The target is a Roadblock/LAMTOR2 domain-containing protein from Streptomyces.

Target sequence: MIIQFTVRPDQGPPGGFDLGDMLWRGDLGEANSAGHHPDQGMMIHLAVTQLLDAMSGLLAGGTATSSFVGTDSSFTLTFKAVRAGVSVASASGKVAVVSRAALAITLLRAAEELADSTAASLPADDGVLDDYTAALNRFRGIAHAL

Starting minibinder: NLEELIDELRELLKEAAKTTDEEEKEELLEKIHEVAEEILEEFQKTKDEEMKRRVKRLFKVVRKVFKKGNKILFNLFKDIYEIVFSQ

Folding the sequences together gives this model.
Amino acid sequence: MIIQFTVRPDQGPPGGFDLGDMLWRGDLGEANSAGHHPDQGMMIHLAVTQLLDAMSGLLAGGTATSSFVGTDSSFTLTFKAVRAGVSVASASGKVAVVSRAALAITLLRAAEELADSTAASLPADDGVLDDYTAALNRFRGIAHAL
Amino acid sequence: NLEELIDELRELLKEAAKTTDEEEKEELLEKIHEVAEEILEEFQKTKDEEMKRRVKRLFKVVRKVFKKGNKILFNLFKDIYEIVFSQ
């Protein structure tokens, strides 16, 4: 399974409210926020922060199902704990069934890449940066324990 | 419409977060206040439940972010949040 978080071009210096996209590609299908009408892009740092917290709950075994909706868009993902791991679906159908460890590592890498590319350039007193970093640190702990 | 207002608010927030000139920032904050009130008016009129959920998520996150950095915007989004979530 492939997960990519991107910041849209031509938004000036990096900012906590920058618009971006998610791509989720698996053996069963694909979910992509880009290329839709109406637009499904989202404030990507805020969206990934919420996603990391939702996946922390699911992968730590606290919930059986988790839904994600973009912070300011209609982009949707549903995650269900199943015997083989986690079922990932979008509004248009299934994307993949992957192991808990594979989901955790793939999501962690995508979120760390976003942090390295743009989130590290946000102002030090930015509440978006604080929330993103806290969520990433919590999720990293869970991913390493799987 | 509400989608256009949400897009306008996002662009204003991005500009306000990136500007270093305090006078320009104050002007942007005034515009943010006006657009946020327009969003509230449209929120109360609309029957589109998905759009209402979008507005609720947006205001919840923006209010939390401004709590640390801008008391004027925090109080604005706090007041609007209470109206939105009392509906």
């Amino acid at each position: 399974m492939i997960i990519q978080f991107t910041v849209r071009p031509d938004q000036g210096p990096p900012g906590g409210f920058d618009l971006g996209d998610m791509l989720w590609r698996g053996d069963l299908g694909e979910a992509n926020s880009a290329g839709h009408h109406p637009d499904q892009g989202m404030m990507i740092h805020l969206a990934v922060t919420q996603l990391l917290d939702a996946m922390s709950g699911l992968l730590a075994g606290g919930t059986a199902t988790s839904s994600f909706v973009g912070t300011d868009s209609s982009f949707t993902l549903t995650f269900k704990a199943v015997r083989a791991g986690v079922s990932v679906a979008s509004a248009s159908g299934k994307v993949a069934v992957v192991s808990r460890a594979a989901l955790a590592i793939t999501l962690l890498r995508a979120a760390e890449e976003l942090a390295d590319s743009t989130a590290a350039s946000l102002p030090a007193d930015d509440g978006v940066l604080d929330d993103y970093t806290a969520a990433l640190n919590r999720f990293r702990g869970i991913a390493h324990a799987l | 419409n509400l989608e256009e207002l949400i897009d306008e608010l996002r662009e204003l927030l991005k500009e306000a977060a990136k500007t270093t000139d305090e006078e320009e920032k104050e002007e942007l904050l005034e515009k943010i206040h006006e657009v946020a009130e327009e969003i509230l008016e449209e929120f109360q009129k609309t029957k589109d439940e998905e759009m209402k959920r979008r507005v609720k998520r947006l205001f919840k996150v923006v209010r939390k972010v401004f709590k640390k950095g801008n008391k004027i915007l925090f109080n604005l989004f706090k007041d609007i949040y209470e109206i939105v979530f009392s509906q």

All structures and binding effects described here come from computation rather than experiment.

What happens when the starting binder receives R10M and K18W? Both sites are in its first helix. Arg10 lies against the target's Leu19 and Met43 and forms a salt bridge with Asp72, while Lys18 pairs with the target's Asp18 and hydrogen bonds to the backbone of Gln11 and Pro13.

Predicted binding is reduced, so the starting design remains the template, the best design so far and the basis for the next variant. No reliable binding pose emerges. Losing two charged partners for target aspartates may be responsible, but the substitutions cannot be judged separately.

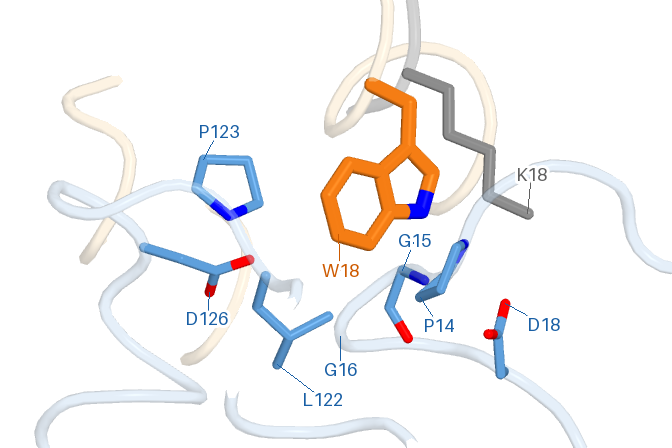
K18W, overlaid on the earlier pose near the target's Pro14, Asp18 and Asp126, with the old side chain gray, the new one orange and target residues blue. Throughout, dashed lines are the polar contacts of just the one model drawn; the text goes by what most predictions agree on, which may be fewer bonds.

How does the binder fare with A17S and K18Q? Ala17 has no consistent target contact, and Lys18 again starts from its bonds to the target's Gln11, Pro13 and Asp18.

Predicted affinity is higher, and both substitutions enter the template. Ser17 grazes the target's Asp126, and Gln18 hydrogen bonds to the backbone of Pro14. The binder's Lys14 now bonds to the backbone of Gln11 and Pro13, while Arg10 gains Phe17 and loses its salt bridge to Asp72. Neutral polar groups may suit the exposed backbone of this proline-rich loop, though either substitution could account for the gain.

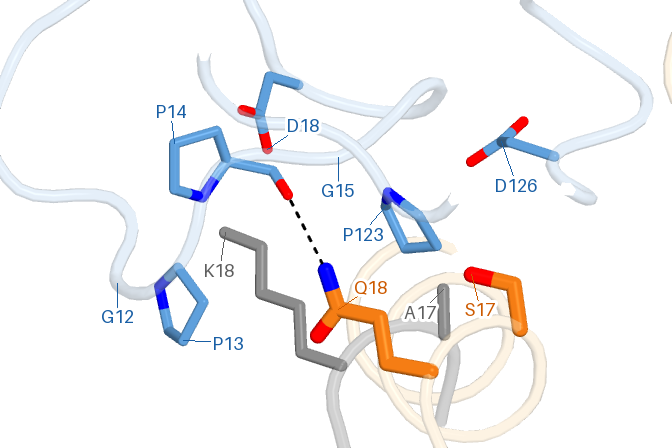
K18Q and A17S beside the target's Pro13, Pro14, Asp18 and Asp126.

What does L58V do? Leu58, in the binder's third helix, makes only light contact with the target's Met43 and Thr71.

The modelled interface improves, and Val58 is kept. It settles against the target's Met43 and Asp72. The shorter side chain probably lets the helix sit more snugly, enough to outweigh a new close approach between the binder's Asp7 and the similarly charged Asp72.

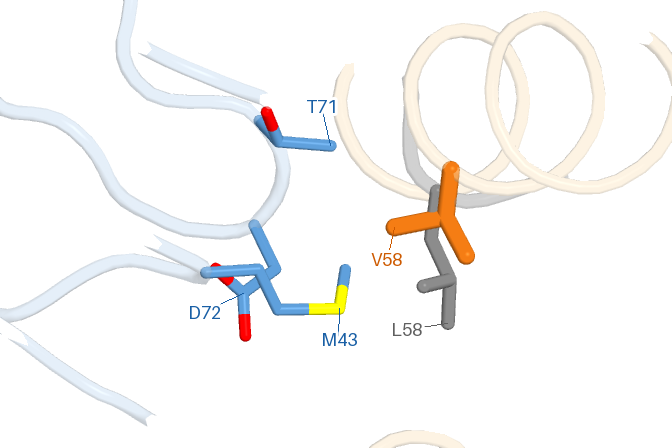
L58V with the target's Met43, Thr71 and Asp72.

What is the effect of R54N? Arg54, in the third helix, rests against the target's Asp72 and Ser73 and hydrogen bonds to the Asp72 backbone.

Predicted binding is sharply reduced, and the template keeps Arg54. Asn54 only brushes the target's Thr71, Asp72 and Ser73, and the binder's Val65 loses contact with Phe17 and Gly127. Asparagine likely lacks the reach to hold this loop, and it brings no positive charge to complement Asp72.

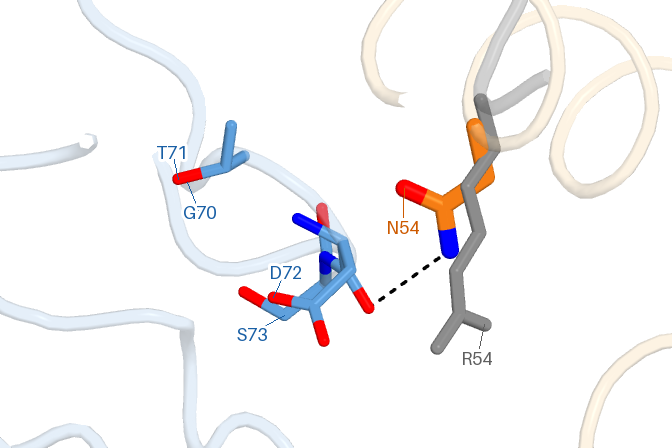
R54N next to the target loop from Gly70 to Ser73.

How do K25G and K64N affect the complex? Lys25, in the second helix, forms a salt bridge with the target's Asp125. Lys64, in the third, is in slight contact with the target's Asp53 and Asp131.

Predicted affinity is lower, and neither substitution is retained. Neither new residue keeps a steady contact, and the binder's Val65 and Phe66 lose interactions with the target's Gly127 and Asp126. Removing positive charge from an acidic neighborhood is a plausible cause, although glycine could also loosen the second helix.

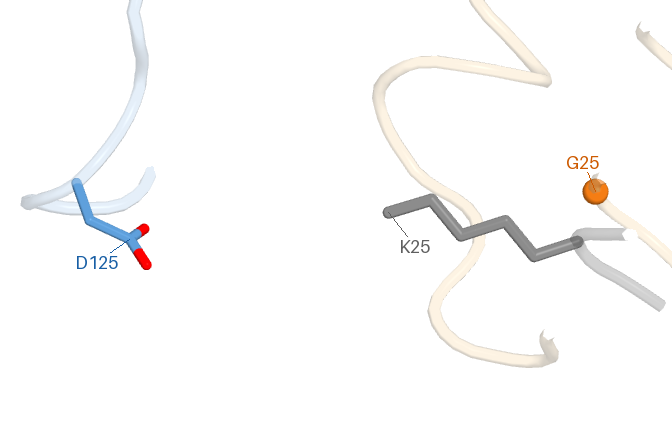
K25G shown with the target's Asp125.

What follows from V61M? Val61, in the third helix, sits against the target's Leu46, Gln50 and Thr71.

The modelled interface deteriorates, leaving the template as it is. Met61 reaches the target's Met43 while keeping Leu46 and Thr71, but the binder's Lys25, Val65 and Phe66 lose interactions with the target loop from Asp125 to Gly127. The longer side chain may prop the binder away from that loop.

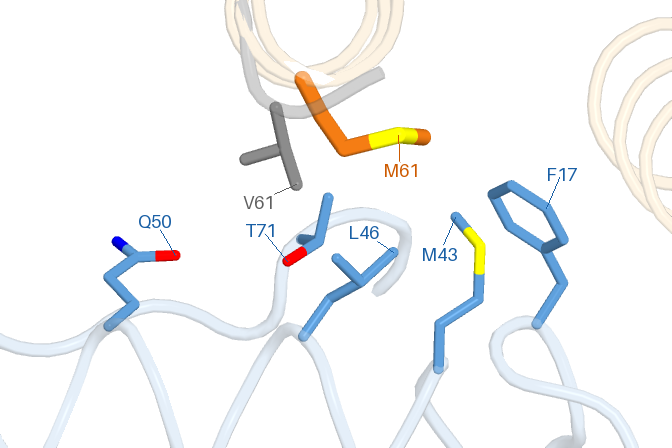
V61M among the target's Met43, Leu46, Gln50 and Thr71.

And what of V61P, replacing the same valine against the target's Leu46, Gln50 and Thr71?

This variant has lower predicted affinity and is set aside. Pro61 just skims the target's Thr71, the same interactions with the Asp125 loop disappear, and the binder's Lys64 approaches the positively charged target residue Arg138. Proline cannot donate a helical backbone hydrogen bond, so it probably distorts the helix.

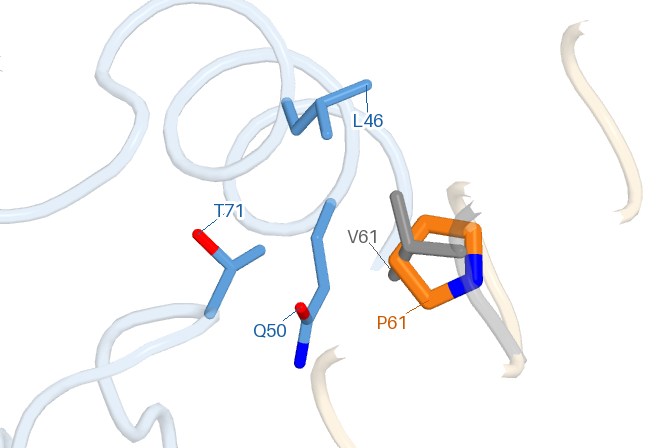
V61P facing the target's Leu46, Gln50 and Thr71.

How does V61A perform at this contact with the target's Leu46, Gln50 and Thr71?

Predicted binding is improved, and Ala61 joins the template. It touches those residues only lightly. Elsewhere, the binder's Arg54 gains a salt bridge to Asp72 and Val62 meets Phe17, although Arg57 gives up its hydrogen bond to Gly70. Taken together, the variants at position 61 suggest that a small, helix-friendly residue lets its neighbors engage the target better.

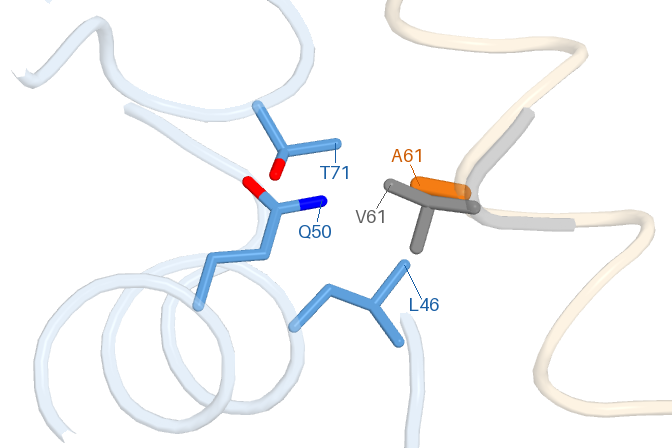
V61A opposite the target's Leu46, Gln50 and Thr71.

What comes of E26K and F77L? Glu26 is in the binder's second helix and Phe77 in its fourth, and neither has a consistent target contact.

The variant shows higher predicted affinity and becomes the template. The new residues also stay off the target. However, the binder's Val65 gains contact with Gly127 and Asp131, and Asn70 hydrogen bonds to the Asp125 backbone, while Val62 eases away from Phe17. The effect appears indirect, perhaps through altered internal packing or a more positive charge, and cannot be assigned to either substitution.

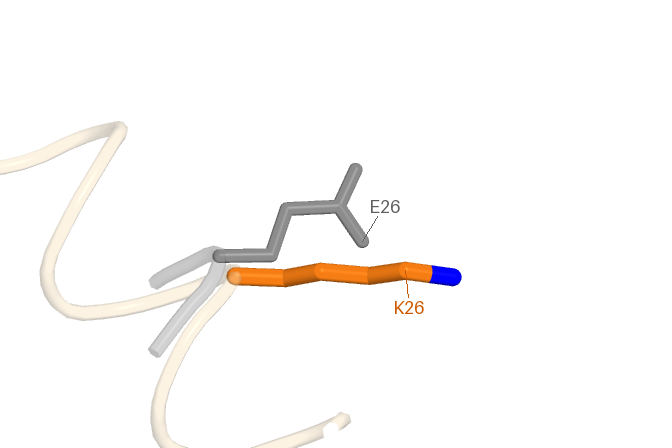
E26K, with no target residue near enough to be drawn.

What happens with I6L and G69R? Ile6, in the first helix, grazes the target's Met43 and Asp72. Gly69, at the end of the third helix, lightly touches the target's Asp125, Asp126 and Gly127.

Predicted binding is reduced, and the template stands. Leu6 retains only faint contact with Asp72. Arg69 lies along Asp125 and Gly127, bonds to the Asp125 backbone and forms a salt bridge with Asp130. Yet the binder's Ser17 leaves Pro123, Lys64 loses Asp131 and Val65 loses Leu46, so the new contacts may come at the expense of existing ones.

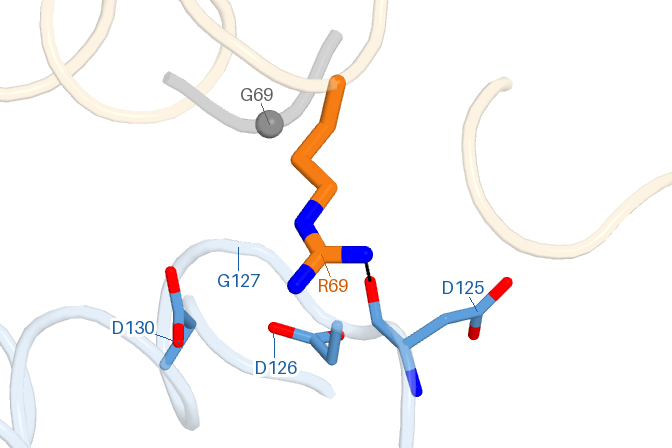
G69R beside the target's Asp125, Gly127 and Asp130.

How does the design respond to E15A and R57N? Glu15, in the first helix, makes no steady target contact. Arg57, in the third, leans on the target's Val69 and hydrogen bonds to the Ser73 backbone.

The modelled interface deteriorates markedly, so both are dropped. Ala15 remains off the target, and Asn57 only skims Val69, Gly70 and Thr71. The binder's Ser17, Lys64 and Val65 also lose contacts. Shortening residue 57 is the likelier cause, but this pair does not isolate it.

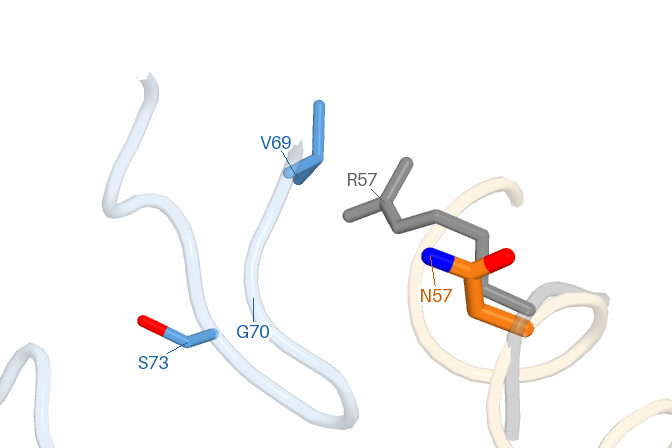
R57N near the target's Val69, Gly70 and Ser73.

What do V62T and G69R do together? Val62, in the third helix, is in slight contact with the target's Phe17, and Gly69 just meets the Asp125 loop.

Predicted affinity is much lower, and the variant is not carried forward. Thr62 presses against the target's Phe17 and Met43, while Arg69 contacts Gly127 and pairs with Asp130 and Asp131. Meanwhile, the binder's Arg54 loses its salt bridge to Asp72 and Ser17 loses Pro123. A hydroxyl among hydrophobic residues may be costly, as may the bulk at position 69.

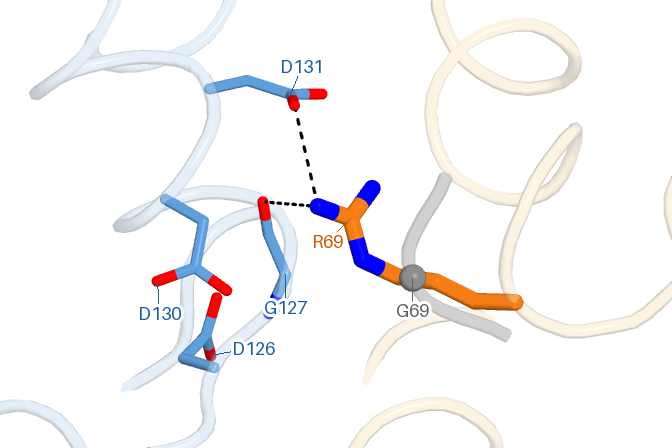
G69R with the target's Gly127, Asp130 and Asp131.

What does G69R do alone, replacing the glycine that grazes the target's Asp125, Asp126 and Gly127?

Predicted binding is greatly reduced, and Gly69 stays. Arginine again contacts Gly127 and pairs with Asp130, but the binder's Lys64 and Val65 lose Asp131, and Ser17 loses Pro123. This substitution is therefore enough to cause a large computed loss. Glycine may allow a close approach to the loop, or a backbone turn at the helix end, that arginine hinders.

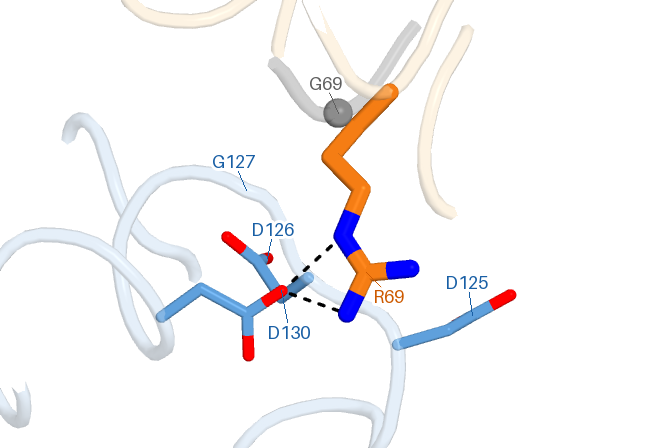
G69R alongside the target's Asp125, Asp126, Gly127 and Asp130.

How does the combination of R57N and G69R fare? Arg57 starts against the target's Val69 and Ser73, and Gly69 at the edge of the Asp125 loop.

Predicted affinity is lower, and the template is unchanged. Asn57 hydrogen bonds to the target's Asp72 backbone, and Arg69 meets Gly127 and Asp130. The binder's Lys68 gains a salt bridge to Asp131, while Val65 loses Leu46. The decline is milder than with G69R alone, perhaps because of the new bonds, so these effects do not simply add.

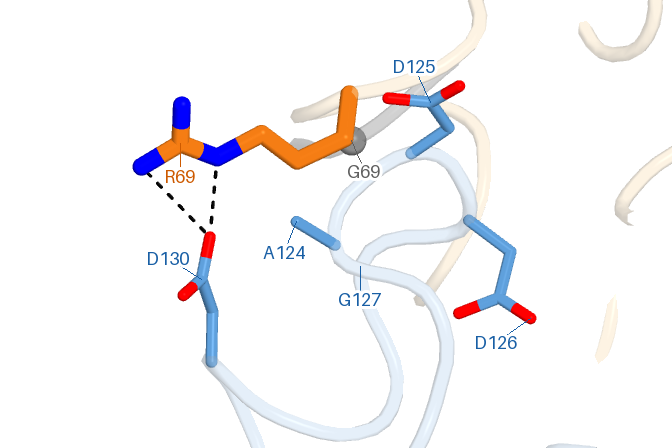
G69R by the target loop from Ala124 to Gly127 and by Asp130.

What is the result of R10Y and K64Y? In this template, Arg10 lies across the target's Phe17, Leu19 and Met43, and Lys64 forms salt bridges with the target's Asp53 and Asp131.

The modelled interface deteriorates severely, and both tyrosines are discarded. The binder adopts a different pose, in which Tyr10 retains only Met43 and Tyr64 contacts Phe17 and Leu46 while hydrogen bonding to Asp131. Rigid, neutral rings probably cannot replace flexible, positive side chains here, though their separate effects are unknown.

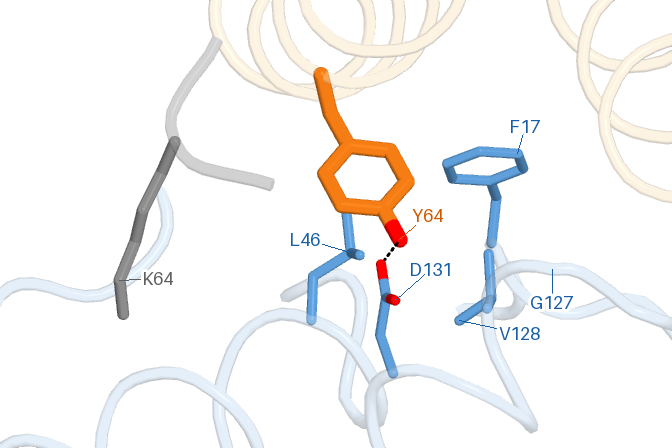
K64Y, with the old binder overlaid on the new pose, near the target's Phe17, Leu46 and Asp131.

What happens when R53A accompanies G69R? Arg53, in the third helix, has no consistent target contact, and Gly69 lightly touches the Asp125 loop.

Predicted binding falls steeply, so neither is adopted. Ala53 makes no steady contact, and Arg69 again meets the target's Gly127 and Asp130. The binder's Ser17, Lys64 and Val65 lose Pro123, Asp131 and Phe17, respectively. The resemblance to G69R alone suggests that Arg69 could explain the loss.

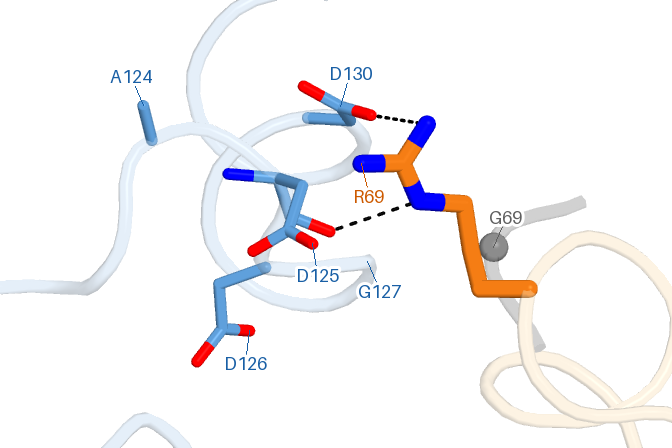
G69R near the target's Asp125, Gly127 and Asp130.

What effect does E50K have? Glu50, in the third helix, makes no steady contact with the target.

The variant's predicted affinity is lower, and the template keeps Glu50. Lys50 finds no partner on the target either. The binder's Lys68 pairs with Asp131 in place of Lys64, while Ser17 loses Pro123 and Val65 loses Leu46. Local contacts do not explain these distant changes, but added positive charge is evidently not always favored.

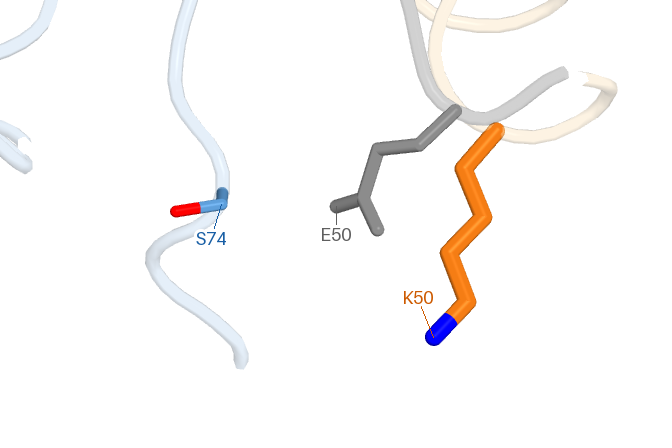
E50K shown with the target's Ser74.

How does G69N fare, replacing the glycine in light contact with the target's Asp125, Asp126 and Gly127?

Predicted binding is strongly reduced, and glycine is retained. Asn69 rests against the target's Gly127, while the binder's Ser17, Lys64 and Val65 lose Pro123, Asp131 and Phe17. Since a smaller, neutral residue does about as poorly as arginine, limited space is a likelier explanation than charge.

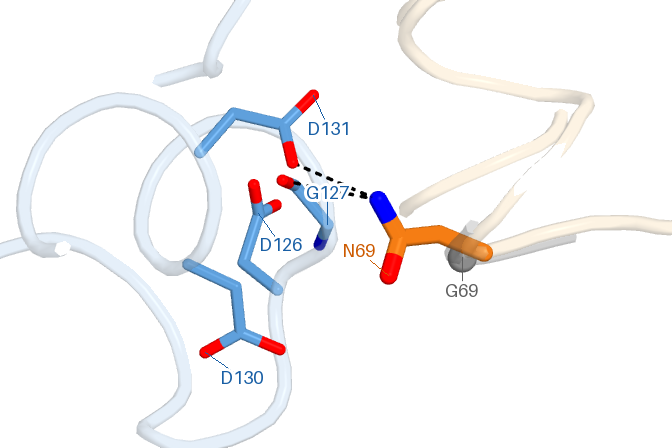
G69N beside the target's Asp126, Gly127, Asp130 and Asp131.

The best design overall carries A17S, K18Q, E26K, L58V, V61A and F77L. Its interface is modelled with confidence, and its predicted binding is far better than that of the starting binder.

Final sequence: NLEELIDELRELLKEASQTTDEEEKKELLEKIHEVAEEILEEFQKTKDEEMKRRVKRVFKAVRKVFKKGNKILFNLLKDIYEIVFSQ

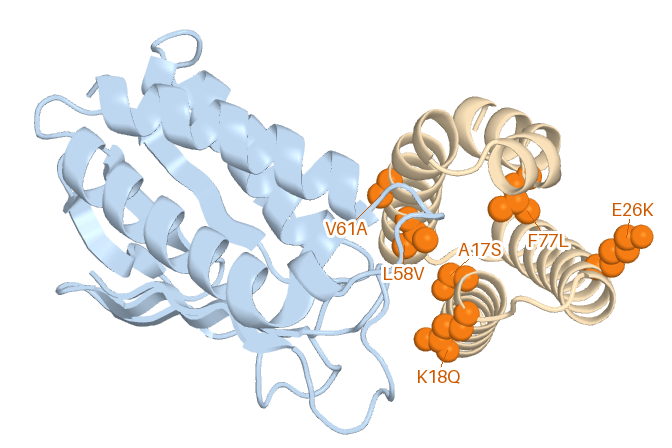
The whole final complex, with the target pale blue, the binder pale orange and the side chains that differ from the start as orange spheres.

For this target, the predictions favor a hydrophobic center bordered by long, positive side chains. The binder's Leu13, Val65, Phe66 and the stem of Arg10 cover the target's Phe17, with Val65 also reaching Leu46 and Val128. Arg54 holds the target's Asp72, and Arg57 meets Val69 and Ser73. Lys14 pairs with the target's Asp18, and Lys64 with Asp53 and Asp131. Among these, the case for Arg54 is clearest, because it was replaced alone.

Where the surfaces approach closely, the predictions favor compact binder residues: valine at 58, alanine at 61 and glycine at 69. Neutral polar residues at 17 and 18 are favored as a pair beside the target's loops. They disfavor methionine or proline at 61, arginine or asparagine at 69, shortening Arg54 and reversing the charge at 50. Variants that replace Arg10, Arg57 or Lys64 also fare worse, though always alongside another substitution. Above all, the predictions favor preserving the existing fit over adding a contact that displaces its neighbors.